Mutating a minibinder against a Rieske domain protein

The target is a Rieske 2Fe-2S domain-containing protein from Acidobacteriota, and the binder is a helical protein of 74 residues.

Target sequence: MPCERRTFLQVAACFTLSAAALGLNAADTAALPITEGDGQQSGNEVRYPIPPSDGVTIDRKVQVIIVRYQSHLYAFNLACPHENNVLKWLPKDGRFQCTKHDSQYTPVGVYTSGRATRNMDRLGVRRDGDTLVVELDKFYQSDKNSAGWAAAVVAL

Starting design: SRAREDAIIDAFYIGFLAKYGDEGSYDENKETNRKIIEVAKKVRSEEELQRLKAALDKGPDAFIAELDKIIAAQ

Modelled complex:
């Protein structure tokens, strides 16, 4: 899949076109491990080592979630889209859940159930060598900028 | 399974938002997502997924029509 050729939107489309992305071969019980993050903040940017394998990193100091999933990196606001409650990762369920209102989201932040009215909010991300840069001032709500939200991803 | 459902939801809703999400209202996008979630629970064949993929490439109305067809085929 030539996912690195063009824009962020083409990267998202490459993700959606594979047989694995279509779910025909997905394992039912895969769990992403969770770790604590300690990013290095400078201004509106927070830097992390690129995770070496799939997993969820939560940095409570800067309120950022980082997900590596299927060779892609995402960053999310730790606050749930509904009423800014804290999101938690359910490793056995493979989903995020709002701590107050039971809204659930996929590992890549797509709403699946509950009271929330939009996807998890994404932050801008870019790769800089061996580091992931999270851009705190680039905030994407799927109900206000759906193309920007979809493009907020780094392909590895 | 849950992982299969989520992969289908992710693939089609992210693809839909990337291509068409800013063309309609968010309420329309939410309704499309609801249909994708329902389809993800019910789809049983590769042929259905390939028709959905082809419809997504054609346009938002074609995609929604194919979602409706799969939902109605219960």
């Amino acid at each position: 899949m030539p996912c690195e050729r063009r824009t962020f939107l083409q990267v998202a489309a490459c993700f959606t076109l594979s047989a694995a992305a279509l779910g025909l071969n997905a394992a039912d019980t895969a769990a992403l491990p969770i770790t604590e993050g300690d990013g290095q903040q400078s201004g509106n940017e927070v830097r992390y080592p690129i995770p070496p394998s799939d997993g969820v990193t939560i940095d409570r100091k800067v309120q950022v979630i980082i997900v590596r999933y299927q060779s892609h990196l995402y960053a999310f606001n730790l606050a749930c889209p509904h009423e800014n409650n804290v999101l938690k990762w359910l490793p056995k369920d493979g989903r995020f859940q709002c701590t107050k209102h039971d809204s659930q989201y996929t590992p890549v932040g797509v709403y699946t159930s509950g009271r929330a009215t939009r996807n998890m909010d994404r932050l801008g991300v870019r790769r800089d060598g061996d580091t992931l840069v999270v851009e705190l001032d680039k905030f994407y709500q799927s109900d206000k900028n759906s193309a920007g939200w979809a493009a907020a991803v780094v392909a590895l | 399974s849950r992982a299969r459902e989520d992969a289908i939801i992710d693939a089609f809703y992210i693809g839909f938002l990337a291509k068409y999400g800013d063309e309609g209202s968010y309420d329309e996008n939410k309704e499309t997502n609801r249909k994708i979630i329902e389809v993800a629970k019910k789809v049983r064949s590769e042929e259905e997924l390939q028709r959905l993929k082809a419809a997504l490439d054609k346009g938002p109305d074609a995609f929604i029509a194919e979602l409706d067809k799969i939902i109605a085929a219960q």

All structures and changes in binding described here come from computation, and none has been checked by experiment.

The binder's first helix makes most of the starting interface. Its Asp6 forms a salt bridge with target Arg95, its Asp10 hydrogen-bonds to target Thr106, and its Ile14 and Leu17 lie against target Trp149. From the second helix, Tyr26 reaches the target loop at Thr117, while the third helix meets target Leu17, Leu22 and Leu24. Each round mutates the best design so far and is compared with it.

What happens when Ala7, in the first helix, is mutated to Phe?

Result: The design is predicted to bind worse. Alanine only grazes target Ala21 and Gly23, and with phenylalanine the binder cannot be placed reliably. The ring may be hard to accommodate in this arrangement.

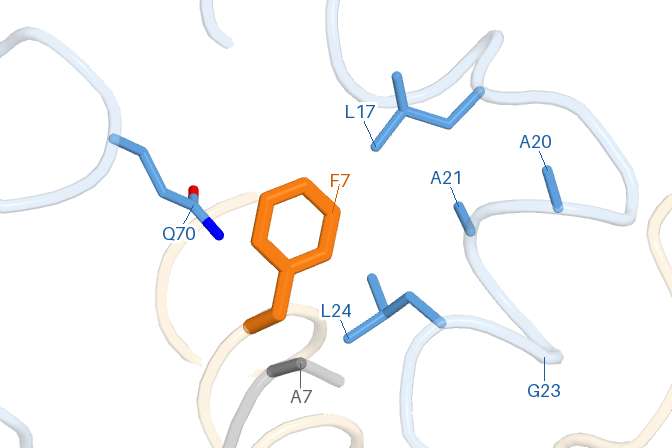
Ala7 to Phe near target Ala21 and Gly23, with the old side chain gray, the new one orange and target residues blue. These views use one predicted model apiece and draw its polar contacts as dashes; a bond that most other predictions lack is treated as absent in the text.

What about Arg2 to Ser with Glu5 to Ala, near the binder's N-terminus?

Result: The pair is expected to hurt badly. Arg2 rests against target Arg95 despite their like charges, and Glu5 brushes the same residue. The mutant has no dependable placement, and neither mutation can be blamed alone.

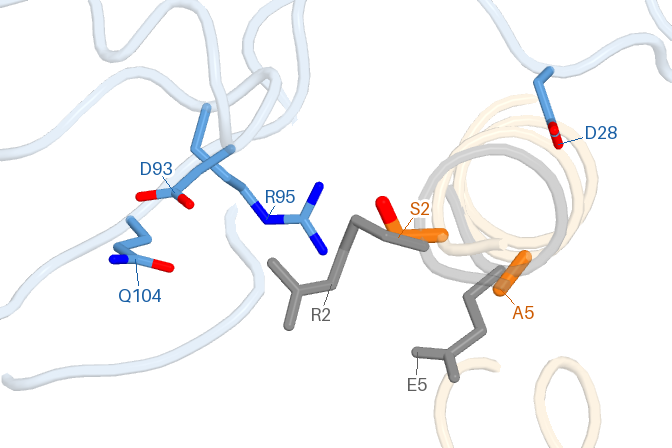
Arg2 to Ser and Glu5 to Ala, with target Asp93 and Arg95.

How does Ile14 to Glu, midway along the first helix, fare?

Result: It is predicted to be very damaging. Isoleucine nestles against target Val110, Trp149 and Ala150, whereas the glutamate version finds no convincing fit. This nonpolar patch probably cannot repay the cost of stripping water from a charge.

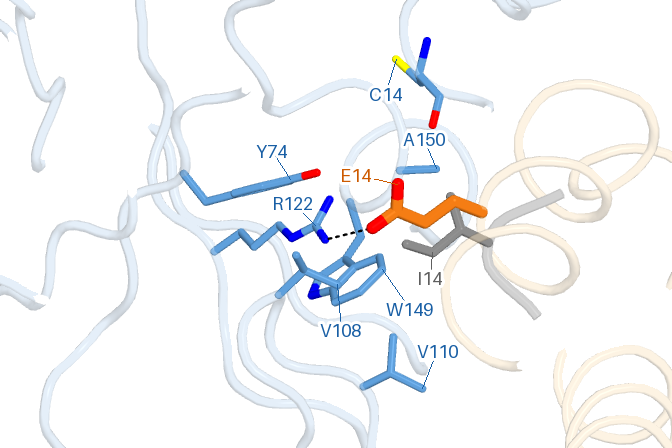
Ile14 to Glu, with target Val110, Trp149 and Ala150.

Suppose we combine Asp6 to Glu with Tyr26 to Phe?

Result: Together they are predicted to weaken binding greatly, and the binder's position becomes uncertain. Glutamate lengthens the side chain that pairs with target Arg95, while phenylalanine lacks the hydroxyl available to bond with the backbone of target Thr117. Either could be responsible.

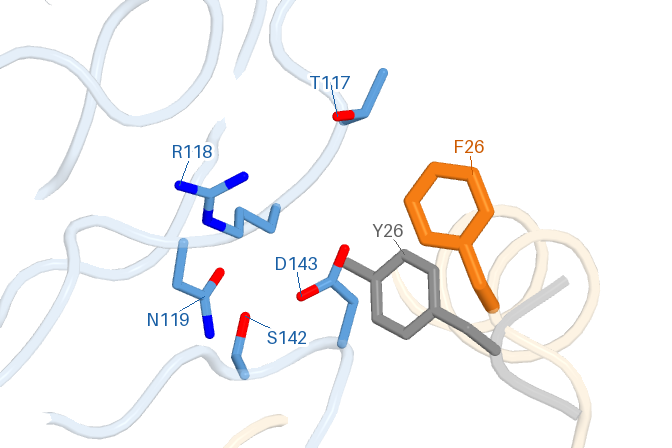
Tyr26 to Phe, with target Thr117, Arg118, Ser142 and Asp143.

What do Asp10 to Thr and Phe12 to Asn do to the first helix's interface?

Result: This design is predicted to bind far worse. Asp10 bonds to target Thr106 and touches target Val108, and Phe12 covers target Leu22. No reliable complex emerges afterwards. Putting a polar amide beside leucine may be costly, but threonine could also contribute.

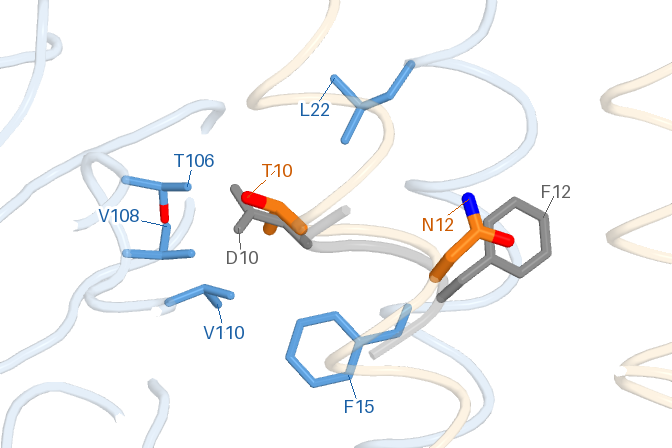
Asp10 to Thr and Phe12 to Asn, with target Leu22, Thr106 and Val108.

What if the only mutation is Asp6 to Thr?

Result: It is expected to hurt. Threonine still touches target Thr106 but loses the salt bridge to target Arg95. The binder shifts, its Arg2 leaving that arginine and its Lys30 reaching target Tyr111 and Ala116. A short, neutral side chain apparently offers too little in exchange.

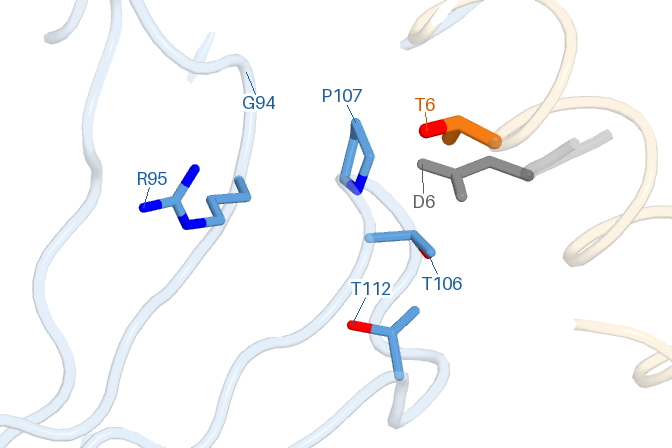
Asp6 to Thr, with target Arg95 and Thr106.

And Asp6 to Tyr?

Result: This is predicted to strengthen binding, and it becomes the best design so far. The salt bridge goes, but the ring spreads over target Arg95, Thr106, Pro107 and Thr112, and binder Arg2 pairs with target Asp93. Broad aromatic contact seems to outweigh the lost charge, a compensation threonine cannot offer.

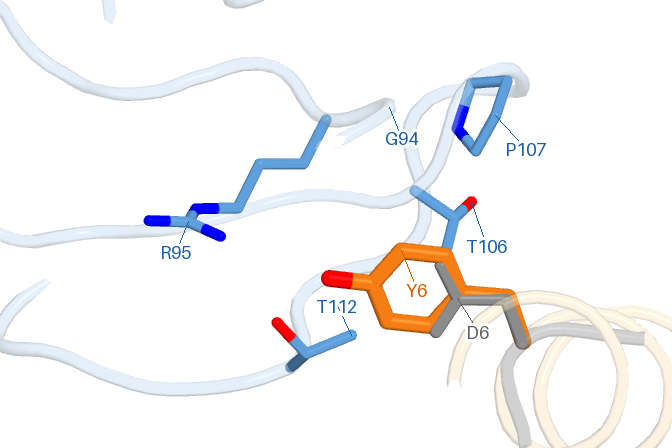
Asp6 to Tyr, with target Arg95, Thr106, Pro107 and Thr112.

With Tyr6 in place, what comes of Asp10 to Ser plus Glu46 to Lys, in the third helix?

Result: The pair is predicted to be advantageous, and both are carried forward. Serine keeps the hydrogen bond to target Thr106 in less space, while Lys46 makes no lasting contact where glutamate touched target Leu24. Binder Tyr6 gains a hydrogen bond to target Arg95 and binder Ile14 reaches target Val108, although binder Asp22 loses its backbone bonds to target Ser146 and Ala147.

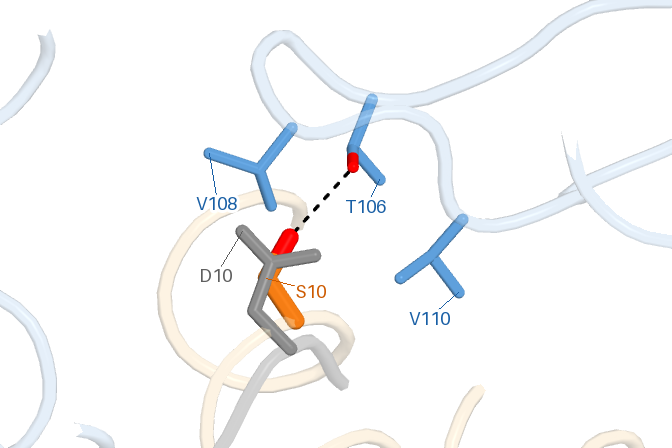
Asp10 to Ser, with target Thr106, Val108 and Val110.

What does the reverse mutation, Lys46 to Glu, tell us?

Result: Predicted binding is about the same, so Lys46 stays. Neither side chain holds the target steadily here. This suggests that the previous gain comes mainly from Ser10, perhaps because a small, neutral group sits more easily beside target Val108.

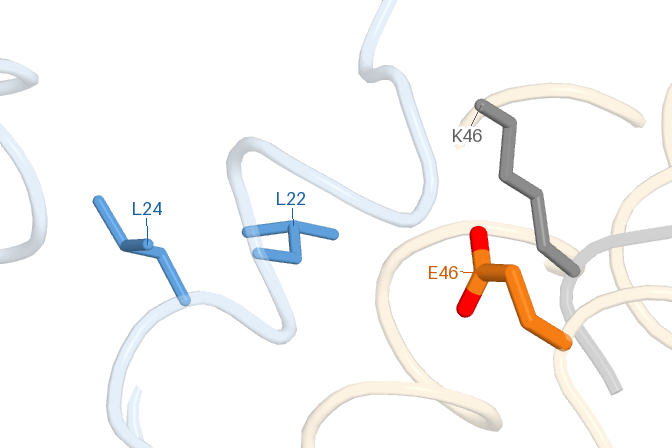
Lys46 to Glu, with target Leu22 and Leu24.

How about Arg2 to Ser with Gly21 to Arg, at opposite ends of the first helix?

Result: The combination is predicted to be severely damaging, with no trustworthy placement. Arg2 lies near target Arg95, and Gly21 bonds through its backbone to target Ser146, an approach a bulky arginine might obstruct. Both pairs containing Ser2 fare poorly, but it is never tested alone.

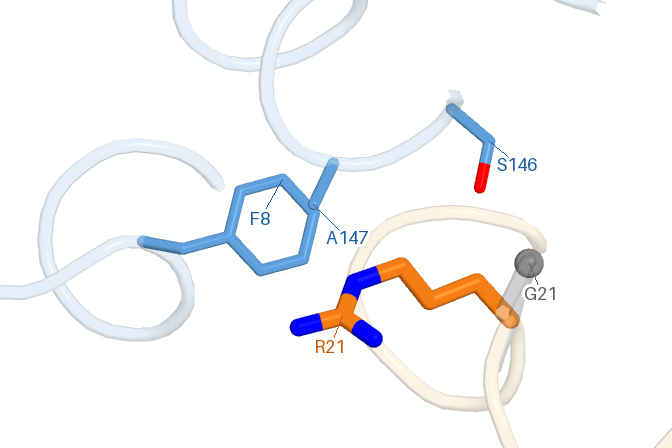
Gly21 to Arg, with target Phe8, Ser146 and Ala147.

What does Ala7 to Phe do in the present design?

Result: It is predicted to be tolerated, without a gain, and is not kept. Alanine now skims target Tyr69, and the ring reaches target Leu22, Tyr69 and Gln70. Its surroundings differ from those in the first round, which may explain the different outcome.

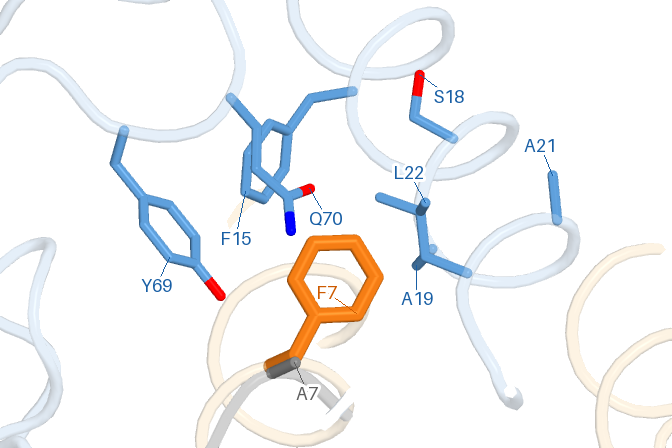
Ala7 to Phe, with target Leu22, Tyr69 and Gln70.

What follows from Tyr13 to Ser, in the first helix?

Result: Little change in binding is expected, and Tyr13 remains. Serine still touches target Val110, though binder Gly21 loses its bond to target Ser146 and binder Tyr26 loses some contact. The ring at position 13 seems dispensable.

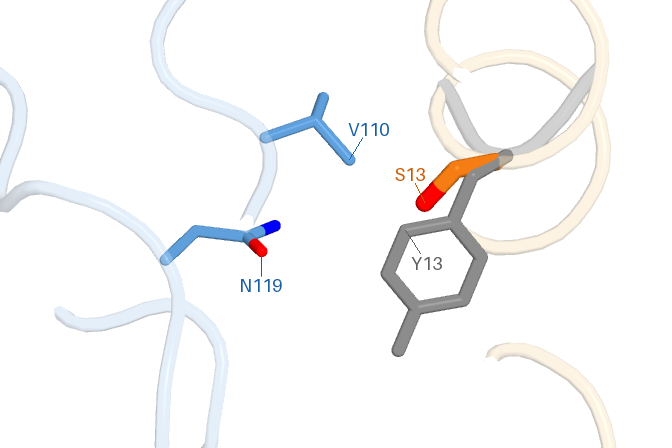
Tyr13 to Ser, with target Val110 and Asn119.

Turning to the second helix, what about Tyr26 to Val?

Result: The design is predicted to bind better and becomes the best so far. Valine gives up tyrosine's bond to target Thr117 and touches only target Asp143. Binder Asp22 regains its backbone bonds to target Ser146 and Ala147, while its other bond to Ser146 and that of binder Gly21 disappear. Possibly the smaller side chain lets this end settle more comfortably.

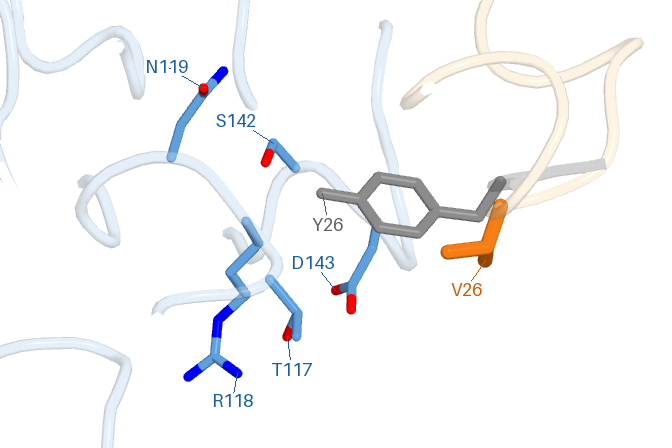
Tyr26 to Val, with target Thr117, Ser142 and Asp143.

What happens with Tyr6 to Glu and Ser10 to Gly, a helical turn apart?

Result: They are expected to hurt greatly, and the binder cannot be positioned with confidence. The pair removes the ring lying against target Arg95 and Pro107 and the hydroxyl beside target Thr106. Glycine may also loosen the helix, but the effects cannot be separated.

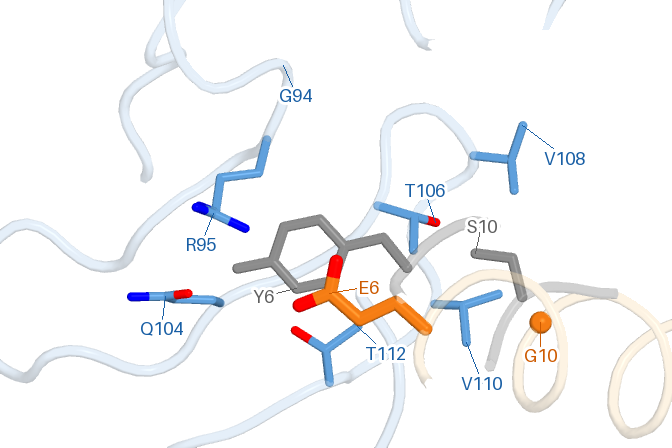
Tyr6 to Glu and Ser10 to Gly, with target Arg95, Thr106 and Thr112.

And Ala11 to Pro with Ala18 to Gly, both inside the first helix?

Result: Binding is predicted to weaken sharply. Position 11 exchanges target Ala21 for target Phe15, and position 18 remains in only faint contact. Binder Tyr6 loses its bond to target Arg95, and binder Phe12 leaves target Leu22. Proline and glycine both tend to destabilize helices, a plausible cause.

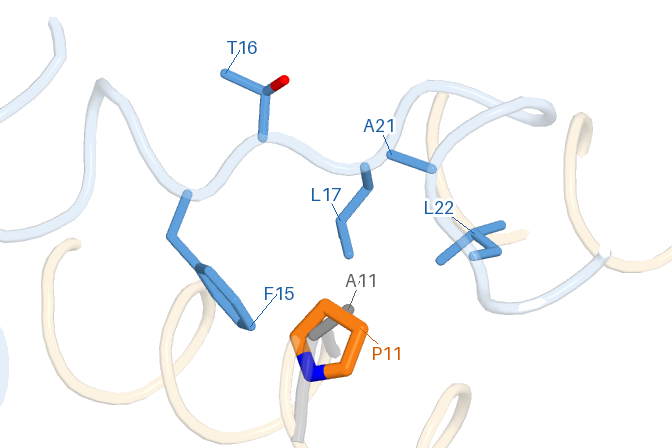
Ala11 to Pro, with target Phe15, Ala21 and Leu22.

What is the effect of Lys53 to Arg, in the third helix?

Result: It is predicted to be neutral, and Lys53 is retained. Lysine leans on target Leu17, whereas arginine just brushes target Thr16. This peripheral contact probably contributes little.

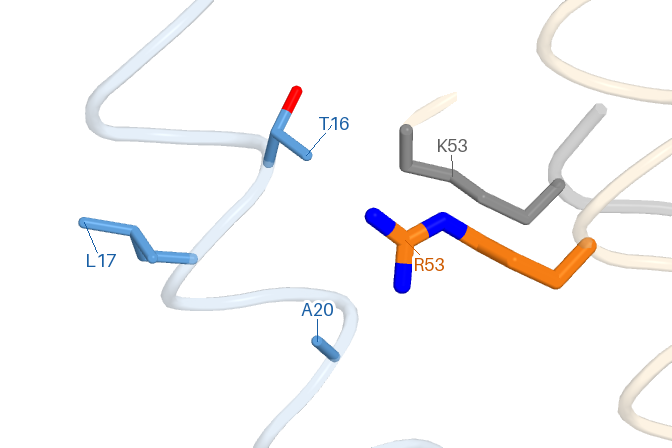
Lys53 to Arg, with target Thr16 and Leu17.

Back in the first helix, how does Gly15 to Trp fare?

Result: It is predicted to be tolerated but no better, so Gly15 stays. Glycine hardly meets target Thr16, while tryptophan lies against target Leu17. New contacts, including binder Ile14 with target Phe15, may be offset as binder Arg2 and Asn33 lose their bonds to target Asp93 and Tyr111.

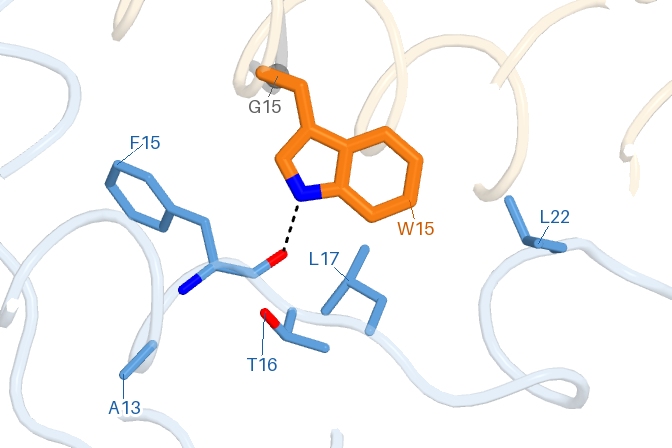
Gly15 to Trp, with target Phe15, Thr16 and Leu17.

What about Asp22 to Lys, at the end of that helix?

Result: The design is predicted to bind worse, and Asp22 is kept. Aspartate bonds to the backbone of target Ser146 and Ala147. Lysine touches target Phe8 and keeps only a backbone bond to Ser146, and binder Arg2 loses its salt bridge. A carboxylate can accept hydrogen bonds from backbone amides at the start of a helix, which lysine's side chain cannot, and that likely matters here.

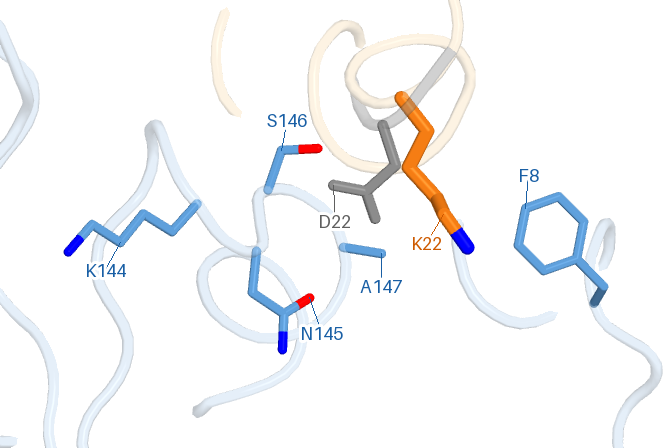
Asp22 to Lys, with target Phe8, Ser146 and Ala147.

The best design overall carries Asp6 to Tyr, Asp10 to Ser, Tyr26 to Val and Glu46 to Lys. It is predicted to bind far better than the start, with a confidently modelled interface.

Final design: SRAREYAIISAFYIGFLAKYGDEGSVDENKETNRKIIEVAKKVRSKEELQRLKAALDKGPDAFIAELDKIIAAQ

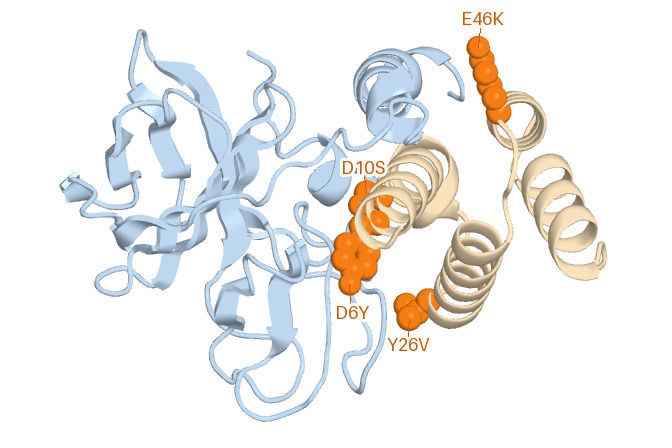
The final complex, with the target pale blue, the binder pale orange and the side chains that differ from the start as orange spheres.

So what does this target want? The predictions favor an interface carried by the binder's first helix: an aromatic ring at position 6 against target Arg95 and Pro107, a small hydrogen-bonding residue at 10 beside target Thr106, a hydrophobic one at 14 against target Val110 and Trp149, and aspartate at 22 for the backbone of target Ser146 and Ala147. In the second helix they prefer compact valine to tyrosine at 26.

They disfavor threonine at 6, glutamate at 14 and lysine at 22. On evidence from paired mutations only, they also argue for keeping Arg2, Phe12 and Gly21 and against adding proline or glycine within the first helix. Positions 13, 15, 46 and 53 accept the substitutions tried, while extra bulk at 7 brings no predicted gain.